# Designing a minibinder against a NifU family protein

The chemical problem at this site was how to cover a mostly helical surface that mixes greasy leucine, isoleucine and proline side chains with small polar groups and charges of both signs. Burying the nonpolar parts is generally favorable, but any polar group buried with them needs a partner to replace the water it loses.

The target was a NifU family protein from a Bacteroidota bacterium: MTPSLEEIAAHLGPIRQYLAADGGDLELVDLTPEGVLYIRLLGSCRTCDLNSTTVQLGVLEPLQRLFPTLKAIKVVP

The starting design was a 91-residue minibinder: SEAEYRADVEYFVNFISFLLDFIRGKVKRLKKKKPGKKREEAEKEIKKLFRQARRAIRVFEKFKRQSRGKISREERRILRRFRRQLRELEA

Here is the predicted structure of the unmutated complex.
């Protein structure tokens, strides 16, 4: 079954610590029925160089191991 | 809790390992590129990834220190391995 945003949020502590080192954070925006997770980067990281590879490795990959129904992650402005 | 701590440790270990592996591949491909705009773009991306990896290692050390006050033998070995791998890639 598809996890709730709250369940997902419970696993974001480490990535938030990583982002906070440069004054940033993230928020969960939405999770579609197809398994696409939308996030938004906050703070000084809104234009930071957190590229798609780092988002895939640091957010999507760990979450997919816990919630296999997650298929993709996208950063929204 | 103990379960949350172990999950966080596993997260950092996996994240850092994947970053280092990704950087290694990028460095290998960079060495095969001819001088030019594409090589310069790859160099900029690699430098960014090095900064991200260094930050991840630093945050992991801070996390372990703050959460437990001490680092286990296994965790010290992992951190030492990451630092060695990062130094090797910078060469």
């Amino acid at each position: 079954m598809t996890p709730s945003l709250e369940e997902i949020a419970a696993h974001l502590g480490p990535i938030r610590q990583y982002l906070a080192a440069d004054g940033g954070d993230l928020e969960l925006v939405d999770l579609t029925p197809e398994g696409v997770l939308y996030i938004r980067l906050l703070g000084s990281c809104r234009t930071c160089d957190l590229n798609s590879t780092t988002v895939q490795l640091g957010v999507l990959e760990p979450l997919q191991r816990l919630f296999p129904t997650l298929k993709a992650i996208k950063v929204v402005p | 809790s103990e379960a949350e701590y172990r999950a966080d440790v596993e997260y950092f270990v996996n994240f850092i390992s994947f970053l280092l592996d990704f950087i290694r591949g990028k460095v290998k491909r960079l060495k095969k590129k001819k001088p030019g705009k594409k090589r310069e773009e790859a160099e900029k991306e690699i430098k960014k990834l090095f900064r991200q990896a260094r930050r991840a290692i630093r945050v992991f050390e801070k996390f372990k220190r703050q959460s437990r006050g001490k680092i286990s033998r296994e965790e010290r070995r992992i951190l030492r391995r990451f630092r060695r791998q990062l130094r090797e890639l910078e060469a």

All structures and outcomes here came from a predictive model rather than measurement, and real binding may differ. Each round mutated the best design so far, the baseline, and was compared with it. Mutations always refer to the binder.

## Round 1: R55D

R55D, in helix 2, ranked far lower. Binder Arg55 had lain against target Tyr18 and Ala21 and formed a salt bridge with Asp22. The variant could not be placed reliably on the target, probably because a short, negatively charged side chain next to Asp22 would be repelled.

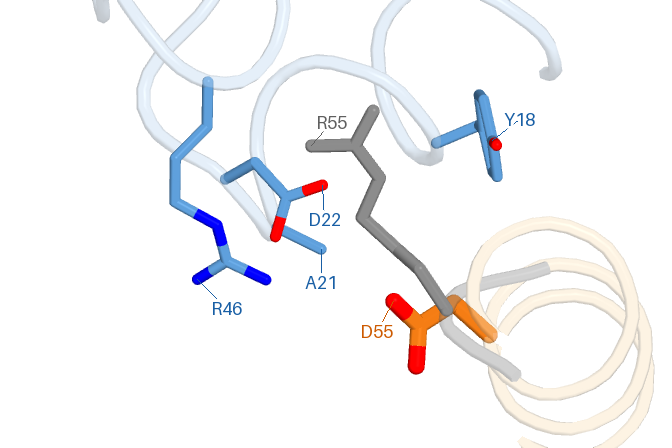
R55D near target Tyr18, Ala21, Asp22 and Arg46, with the old side chain gray, the new one orange and target residues blue. Throughout, dashed lines are the polar contacts of just the one model drawn; the text counts only contacts that most of the models share.

## Round 2: F22H, L49I, Q52L, R55S

With F22H in helix 1 and L49I, Q52L and R55S in helix 2, predicted binding was greatly reduced, and no dependable complex emerged. Binder Phe22 had rested on target Thr53, while Leu49 was peripheral. Leucine could not reproduce binder Gln52's side-chain hydrogen bonding near target Asp49 and Thr54, and serine lacked Arg55's reach. Any of these changes could have contributed.

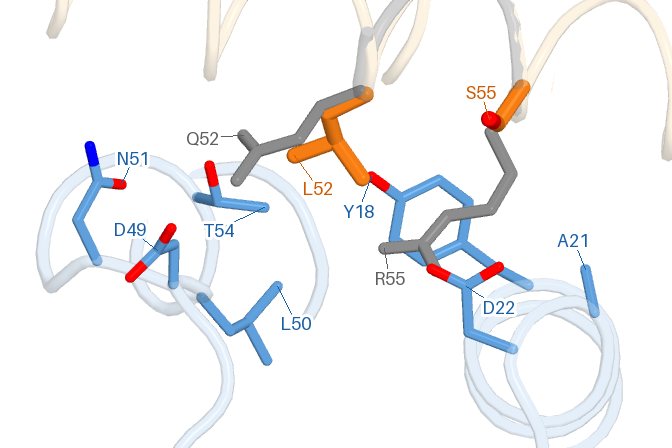
Q52L and R55S, laid onto the earlier pose, near target Tyr18, Asp22, Asp49 and Thr54.

## Round 3: F18Y, L19E, V59I, F63Q

Combining F18Y and L19E in helix 1 with V59I and F63Q in helix 2 ranked much lower. Binder Phe18 had touched target Leu57 and Arg65, Val59 had met Gln17 and Tyr18, and Leu19 and Phe63 only grazed the target. The variant's placement was uncertain. A new charge at position 19, near target Leu57, was one possible cause.

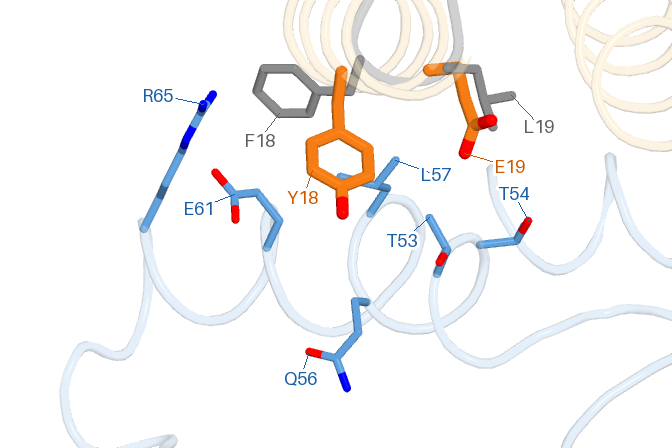
F18Y and L19E, laid onto the earlier pose, near target Thr54, Leu57, Glu61 and Arg65.

## Round 4: D8W, F12G, F15M, Q52D

D8W, F12G and F15M in helix 1, plus Q52D in helix 2, were predicted to impair binding severely. Binder Asp8 and Phe12 had flanked target Pro14, and Phe15 had covered Tyr18, Thr54, Leu57 and Gly58. No credible binding arrangement remained. Losing these aromatic rings may have hollowed out the interface, while Asp52 would have brought a like charge near target Asp49.

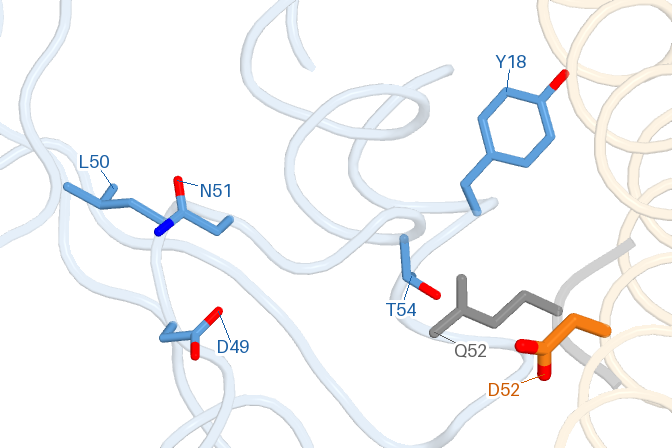
Q52D near target Tyr18, Asp49, Asn51 and Thr54.

## Round 5: N14L

N14L, in helix 1, ranked far higher and became the baseline. Binder Asn14 had only brushed target Arg65, whereas leucine settled against both Pro62 and Arg65. Proline's ring and arginine's hydrocarbon stem plausibly suited a nonpolar neighbor, and leucine also favors helices.

Nearby, binder Phe15 gained contact with target Ile15, Phe18 with Pro62, and Phe22 with Leu57. Some contacts made by binder Tyr11 and Gln52 were lost.

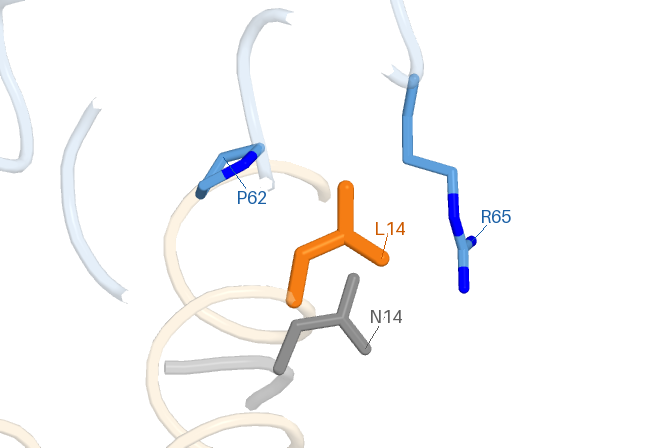
N14L beside target Pro62 and Arg65.

## Round 6: L19F, Q52D, R55N, F63K

Predicted binding fell sharply with L19F in helix 1 and Q52D, R55N and F63K in helix 2. Binder Gln52 had hydrogen-bonded to target Thr54 and the Asp49 backbone, and Arg55 had paired with Asp22 and Asp49. At the edges, binder Leu19 had skimmed target Leu57 and Phe63 had touched Gln17. The model could not settle on a complex, perhaps because this acidic region now faced an added acid and had lost a positive partner.

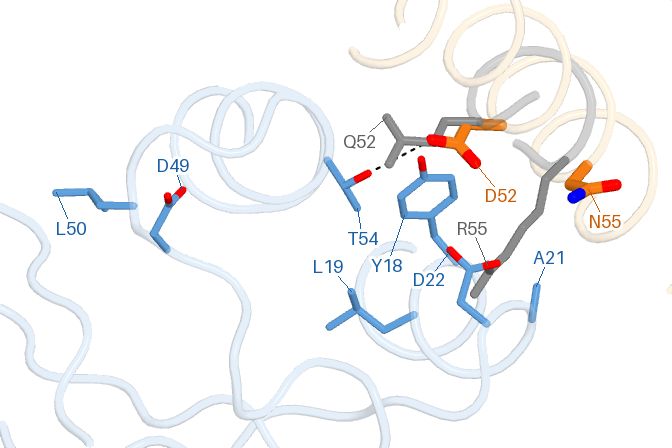
Q52D and R55N near target Tyr18, Asp22, Asp49 and Thr54.

## Round 7: F18Y, K64L

F18Y in helix 1 and K64L in helix 2 greatly improved predicted binding, and both were carried forward. Binder Tyr18 kept the phenylalanine's contacts with target Leu57, Glu61 and Pro62, and now hydrogen-bonded to Arg65. Position 64 had no persistent target contact before or after.

A ring tipped with a hydroxyl seemed well suited to this boundary between greasy and charged surface, although an indirect benefit from Leu64 could not be excluded. The result also suggested that F18Y was not the main trouble in round 3.

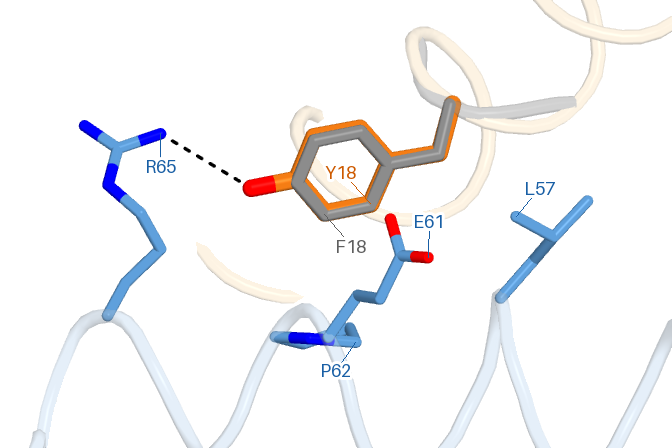
F18Y among target Leu57, Glu61, Pro62 and Arg65.

## Round 8: D8L, K48H

The variant with D8L in helix 1 and K48H in helix 2 ranked far lower. Binder Leu8 kept contact with target Pro14 and added Gln17. Where binder Lys48 had simply touched target Asp49, histidine hydrogen-bonded to its backbone and to Asn51.

However, binder Phe12, Leu14 and Phe15 lost their contacts with target Pro14, Arg65 and Ile15, respectively, while Tyr11 and Phe12 gained others. This reshuffling or the loss of lysine's charge may have mattered, but the contacts gave no clear explanation.

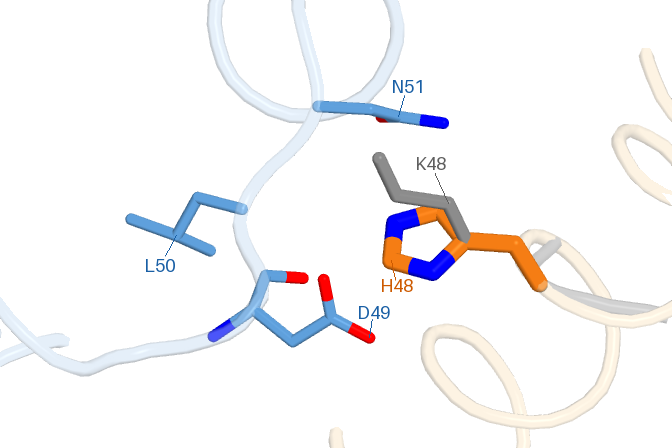
K48H near target Asp49, Leu50 and Asn51, with the old binder laid onto the new pose.

## Round 9: L14F, F15Y

L14F and F15Y, both in helix 1, were predicted to weaken binding drastically. Binder Leu14 had leaned on target Arg65, and Phe15 had sat among Ile15, Tyr18, Leu57 and Gly58. The variant had no trustworthy placement. A ring at 14 may have crowded the interface, or a hydroxyl at 15 may have been buried without a partner.

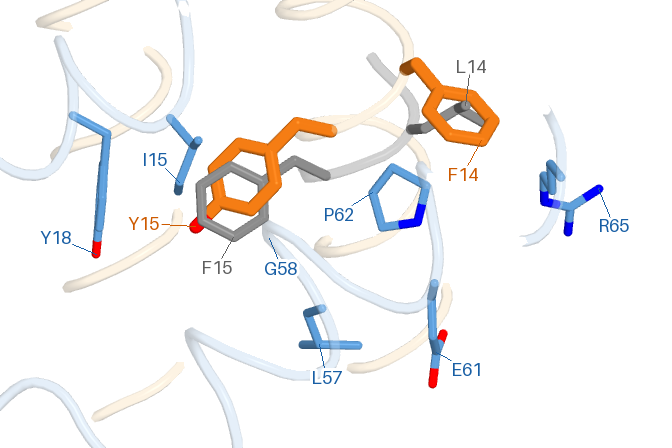
F15Y and L14F near target Ile15, Tyr18, Leu57, Gly58, Pro62 and Arg65.

## Round 10: F12M, Y18W

Making F12M and Y18W in helix 1 gave a much lower ranking. Binder Met12 kept target Pro14 but traded Gln17 for Ile15. Binder Trp18 lost the hydrogen bond to target Arg65 and moved from Leu57 and Pro62 toward Thr54, Val55 and Gly58.

The whole binder shifted, with its Tyr11 switching its hydrogen bond from the target's Gly58 backbone to that of Val59. The larger indole may have forced this, though Met12 could have contributed.

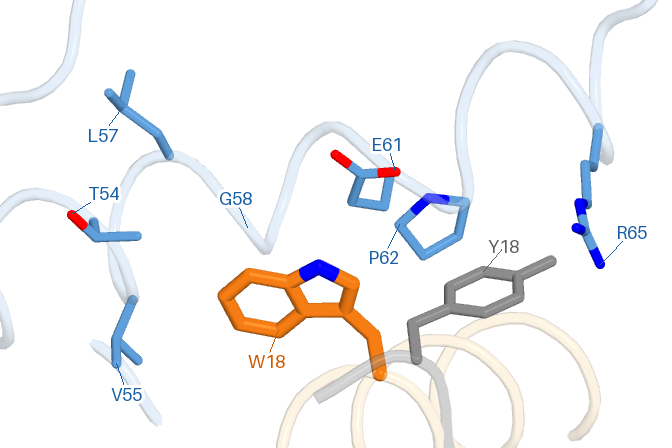
Y18W near target Thr54, Val55, Leu57, Gly58, Glu61 and Arg65.

## Round 11: K48L, A56M

K48L and A56M, both in helix 2, reduced predicted binding substantially and left the binder's position unresolved. Binder Lys48 had lain beside target Asp49, and Ala56 against target Tyr18. Leucine offered the acid no complementary charge, and methionine may have been too large for the space a methyl group had filled.

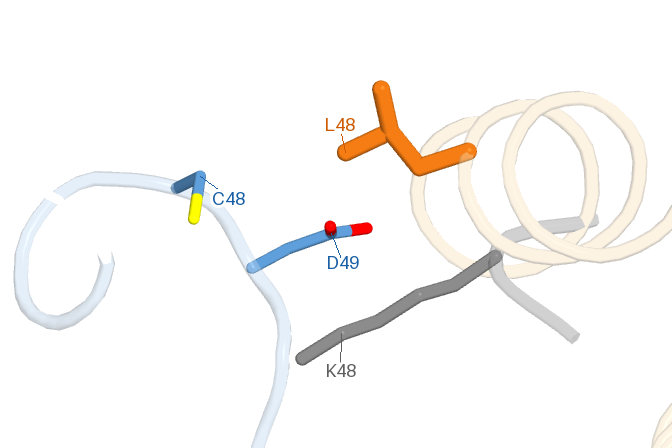
K48L near target Cys48 and Asp49.

## Round 12: E4Q, E41K, E45F, F50K

E4Q in helix 1, with E41K, E45F and F50K in helix 2, ranked higher, and all four entered the baseline. None of the original residues had held a steady target contact. Now binder Gln4 hydrogen-bonded to the target's Ala10 backbone and Phe45 rested on Thr53, while Lys41 and Lys50 made no lasting contact. Binder Leu14 also regained target Pro62, and Phe15 regained Thr54.

The interface had grown at both ends. A more positive binder may also have suited the target's acidic residues, but no single mutation could be credited.

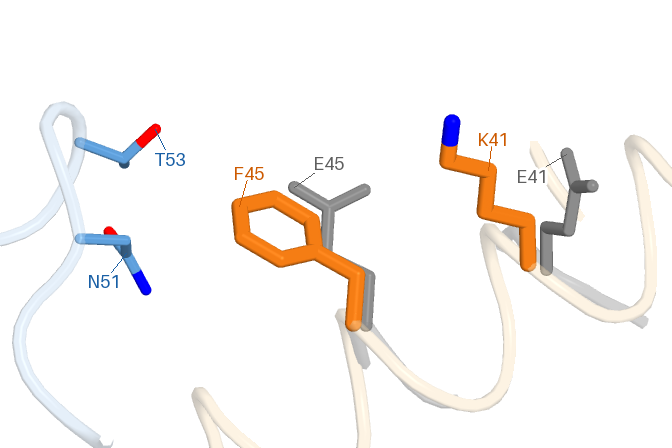
E45F and E41K near target Asn51 and Thr53.

## Round 13: F12Y, F22V, R55Y, A56R

F12Y and F22V in helix 1, together with R55Y and A56R in helix 2, ranked far below the baseline. No convincing complex was found. Binder Phe12 had covered target Pro14 and Gln17, and Phe22 had covered Thr53 and Leu57, a span valine would struggle to match. Bulky replacements for binder Arg55 and Ala56 may also have collided with target Tyr18, which both had touched.

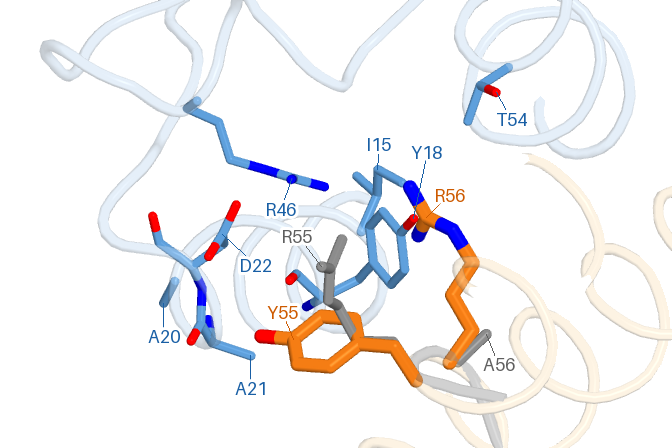
R55Y and A56R, laid onto the earlier pose, near target Tyr18, Ala21 and Asp22.

## Round 14: R55L

With R55L in helix 2, predicted binding was essentially unchanged, so the baseline kept arginine. Leucine preserved the contacts with target Tyr18 and Ala21 but gave up the salt bridge to Asp22, and binder Phe15 lost Thr54.

The salt bridge therefore looked dispensable here. Taken with round 1, this suggested that position 55 needed nonpolar contact and no acid more than it needed a positive charge.

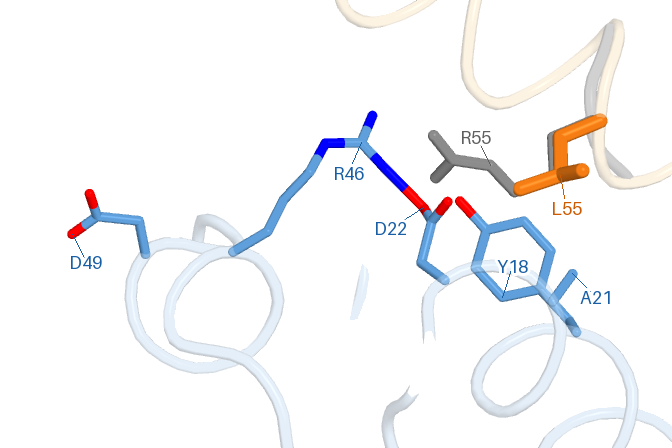
R55L near target Tyr18, Ala21 and Asp22.

## Round 15: Y11A, A56G

Y11A in helix 1 and A56G in helix 2 were predicted to impair binding heavily. Binder Tyr11 had touched target His11, Pro14, Pro62 and Leu63 and hydrogen-bonded to the Gly58 backbone. Alanine retained only Pro14. Binder Gly56 hardly reached target Tyr18, and glycine tends to loosen helices. A new salt bridge from binder Lys48 to target Asp49 evidently did not compensate.

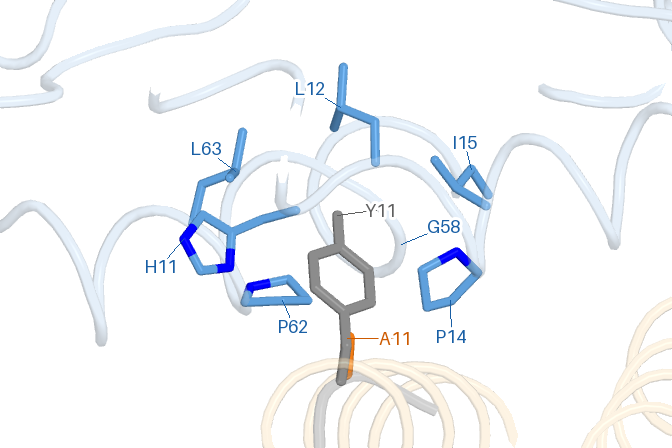
Y11A near target His11, Pro14, Gly58, Pro62 and Leu63.

## Round 16: R51Y

R51Y, in helix 2, ranked about level with the baseline and was not kept. Neither side chain engaged the target consistently, which probably explained the indifference. Elsewhere, binder Lys48 gained a salt bridge with target Asp49, and Phe15 lost contact with Thr54.

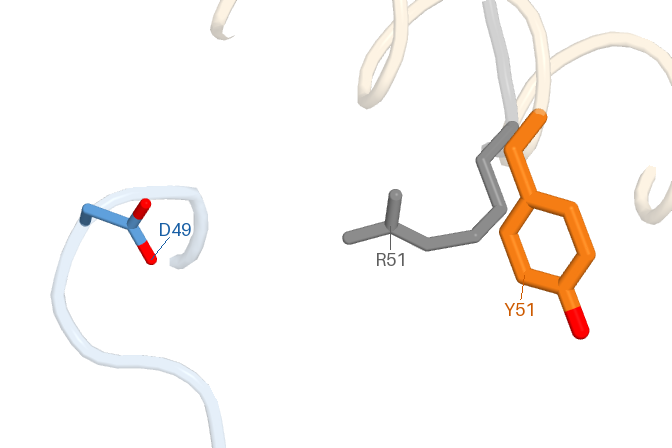
R51Y near target Asp49.

## Round 17: L14F, F15Q

L14F with F15Q, in helix 1, ranked far lower and yielded no reliable binding geometry. Binder Leu14 had fitted against target Pro62 and Arg65, and glutamine would have put a polar amide into the largely nonpolar hollow that Phe15 filled. Because L14F was also present in round 9, it could have accounted for both results.

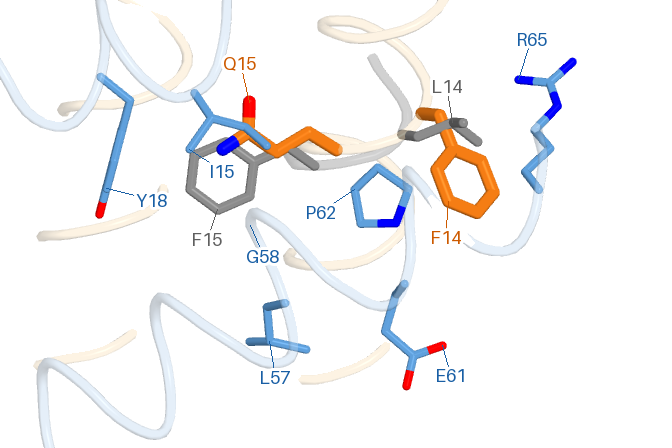
F15Q and L14F near target Ile15, Tyr18, Leu57, Gly58, Pro62 and Arg65.

## The final design and what the target wants

The best design came from round 12 and carried E4Q, N14L, F18Y, E41K, E45F, F50K and K64L. It ranked far higher than the start, with a confidently predicted interface.

Final sequence: SEAQYRADVEYFVLFISYLLDFIRGKVKRLKKKKPGKKREKAEKFIKKLKRQARRAIRVFEKFLRQSRGKISREERRILRRFRRQLRELEA

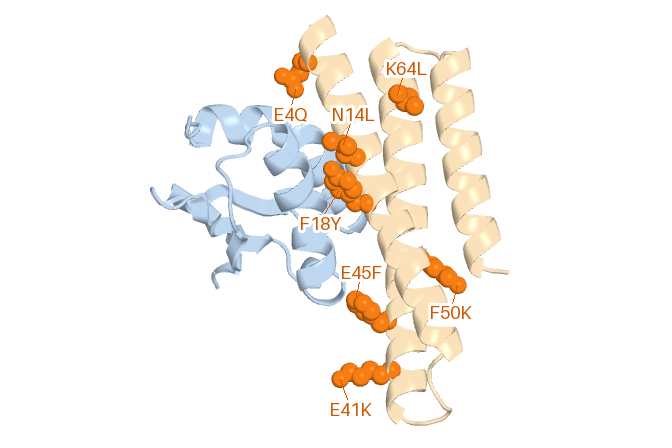
The final complex, with the target pale blue, the binder pale orange and side chains that differ from the start as orange spheres.

The predictions favored a nonpolar and aromatic face on binder helix 1. Leu14 against target Pro62 and Arg65 was the only gain isolated to one mutation. Around it, Phe15 filled the space between target Ile15, Tyr18 and Leu57, Phe12 covered Pro14, and Phe22 covered Thr53 and Leu57. Binder Tyr11 and Tyr18 combined ring contacts with hydrogen bonds to the target's Gly58 backbone and Arg65, respectively.

On helix 2, the favored designs kept a small Ala56 against target Tyr18, a hydrogen-bonding Gln52 at Thr54, and a positive Lys48 by Asp49. Position 55 accepted arginine or leucine. Binder Gln4 and Phe45 extended the edges.

The clearest thing to avoid was an acid at binder position 55. Evidence from combined mutations also argued against an acid at 52, larger rings at 14 or 18, polar groups at 15, bulk at 56, and trimming away Tyr11.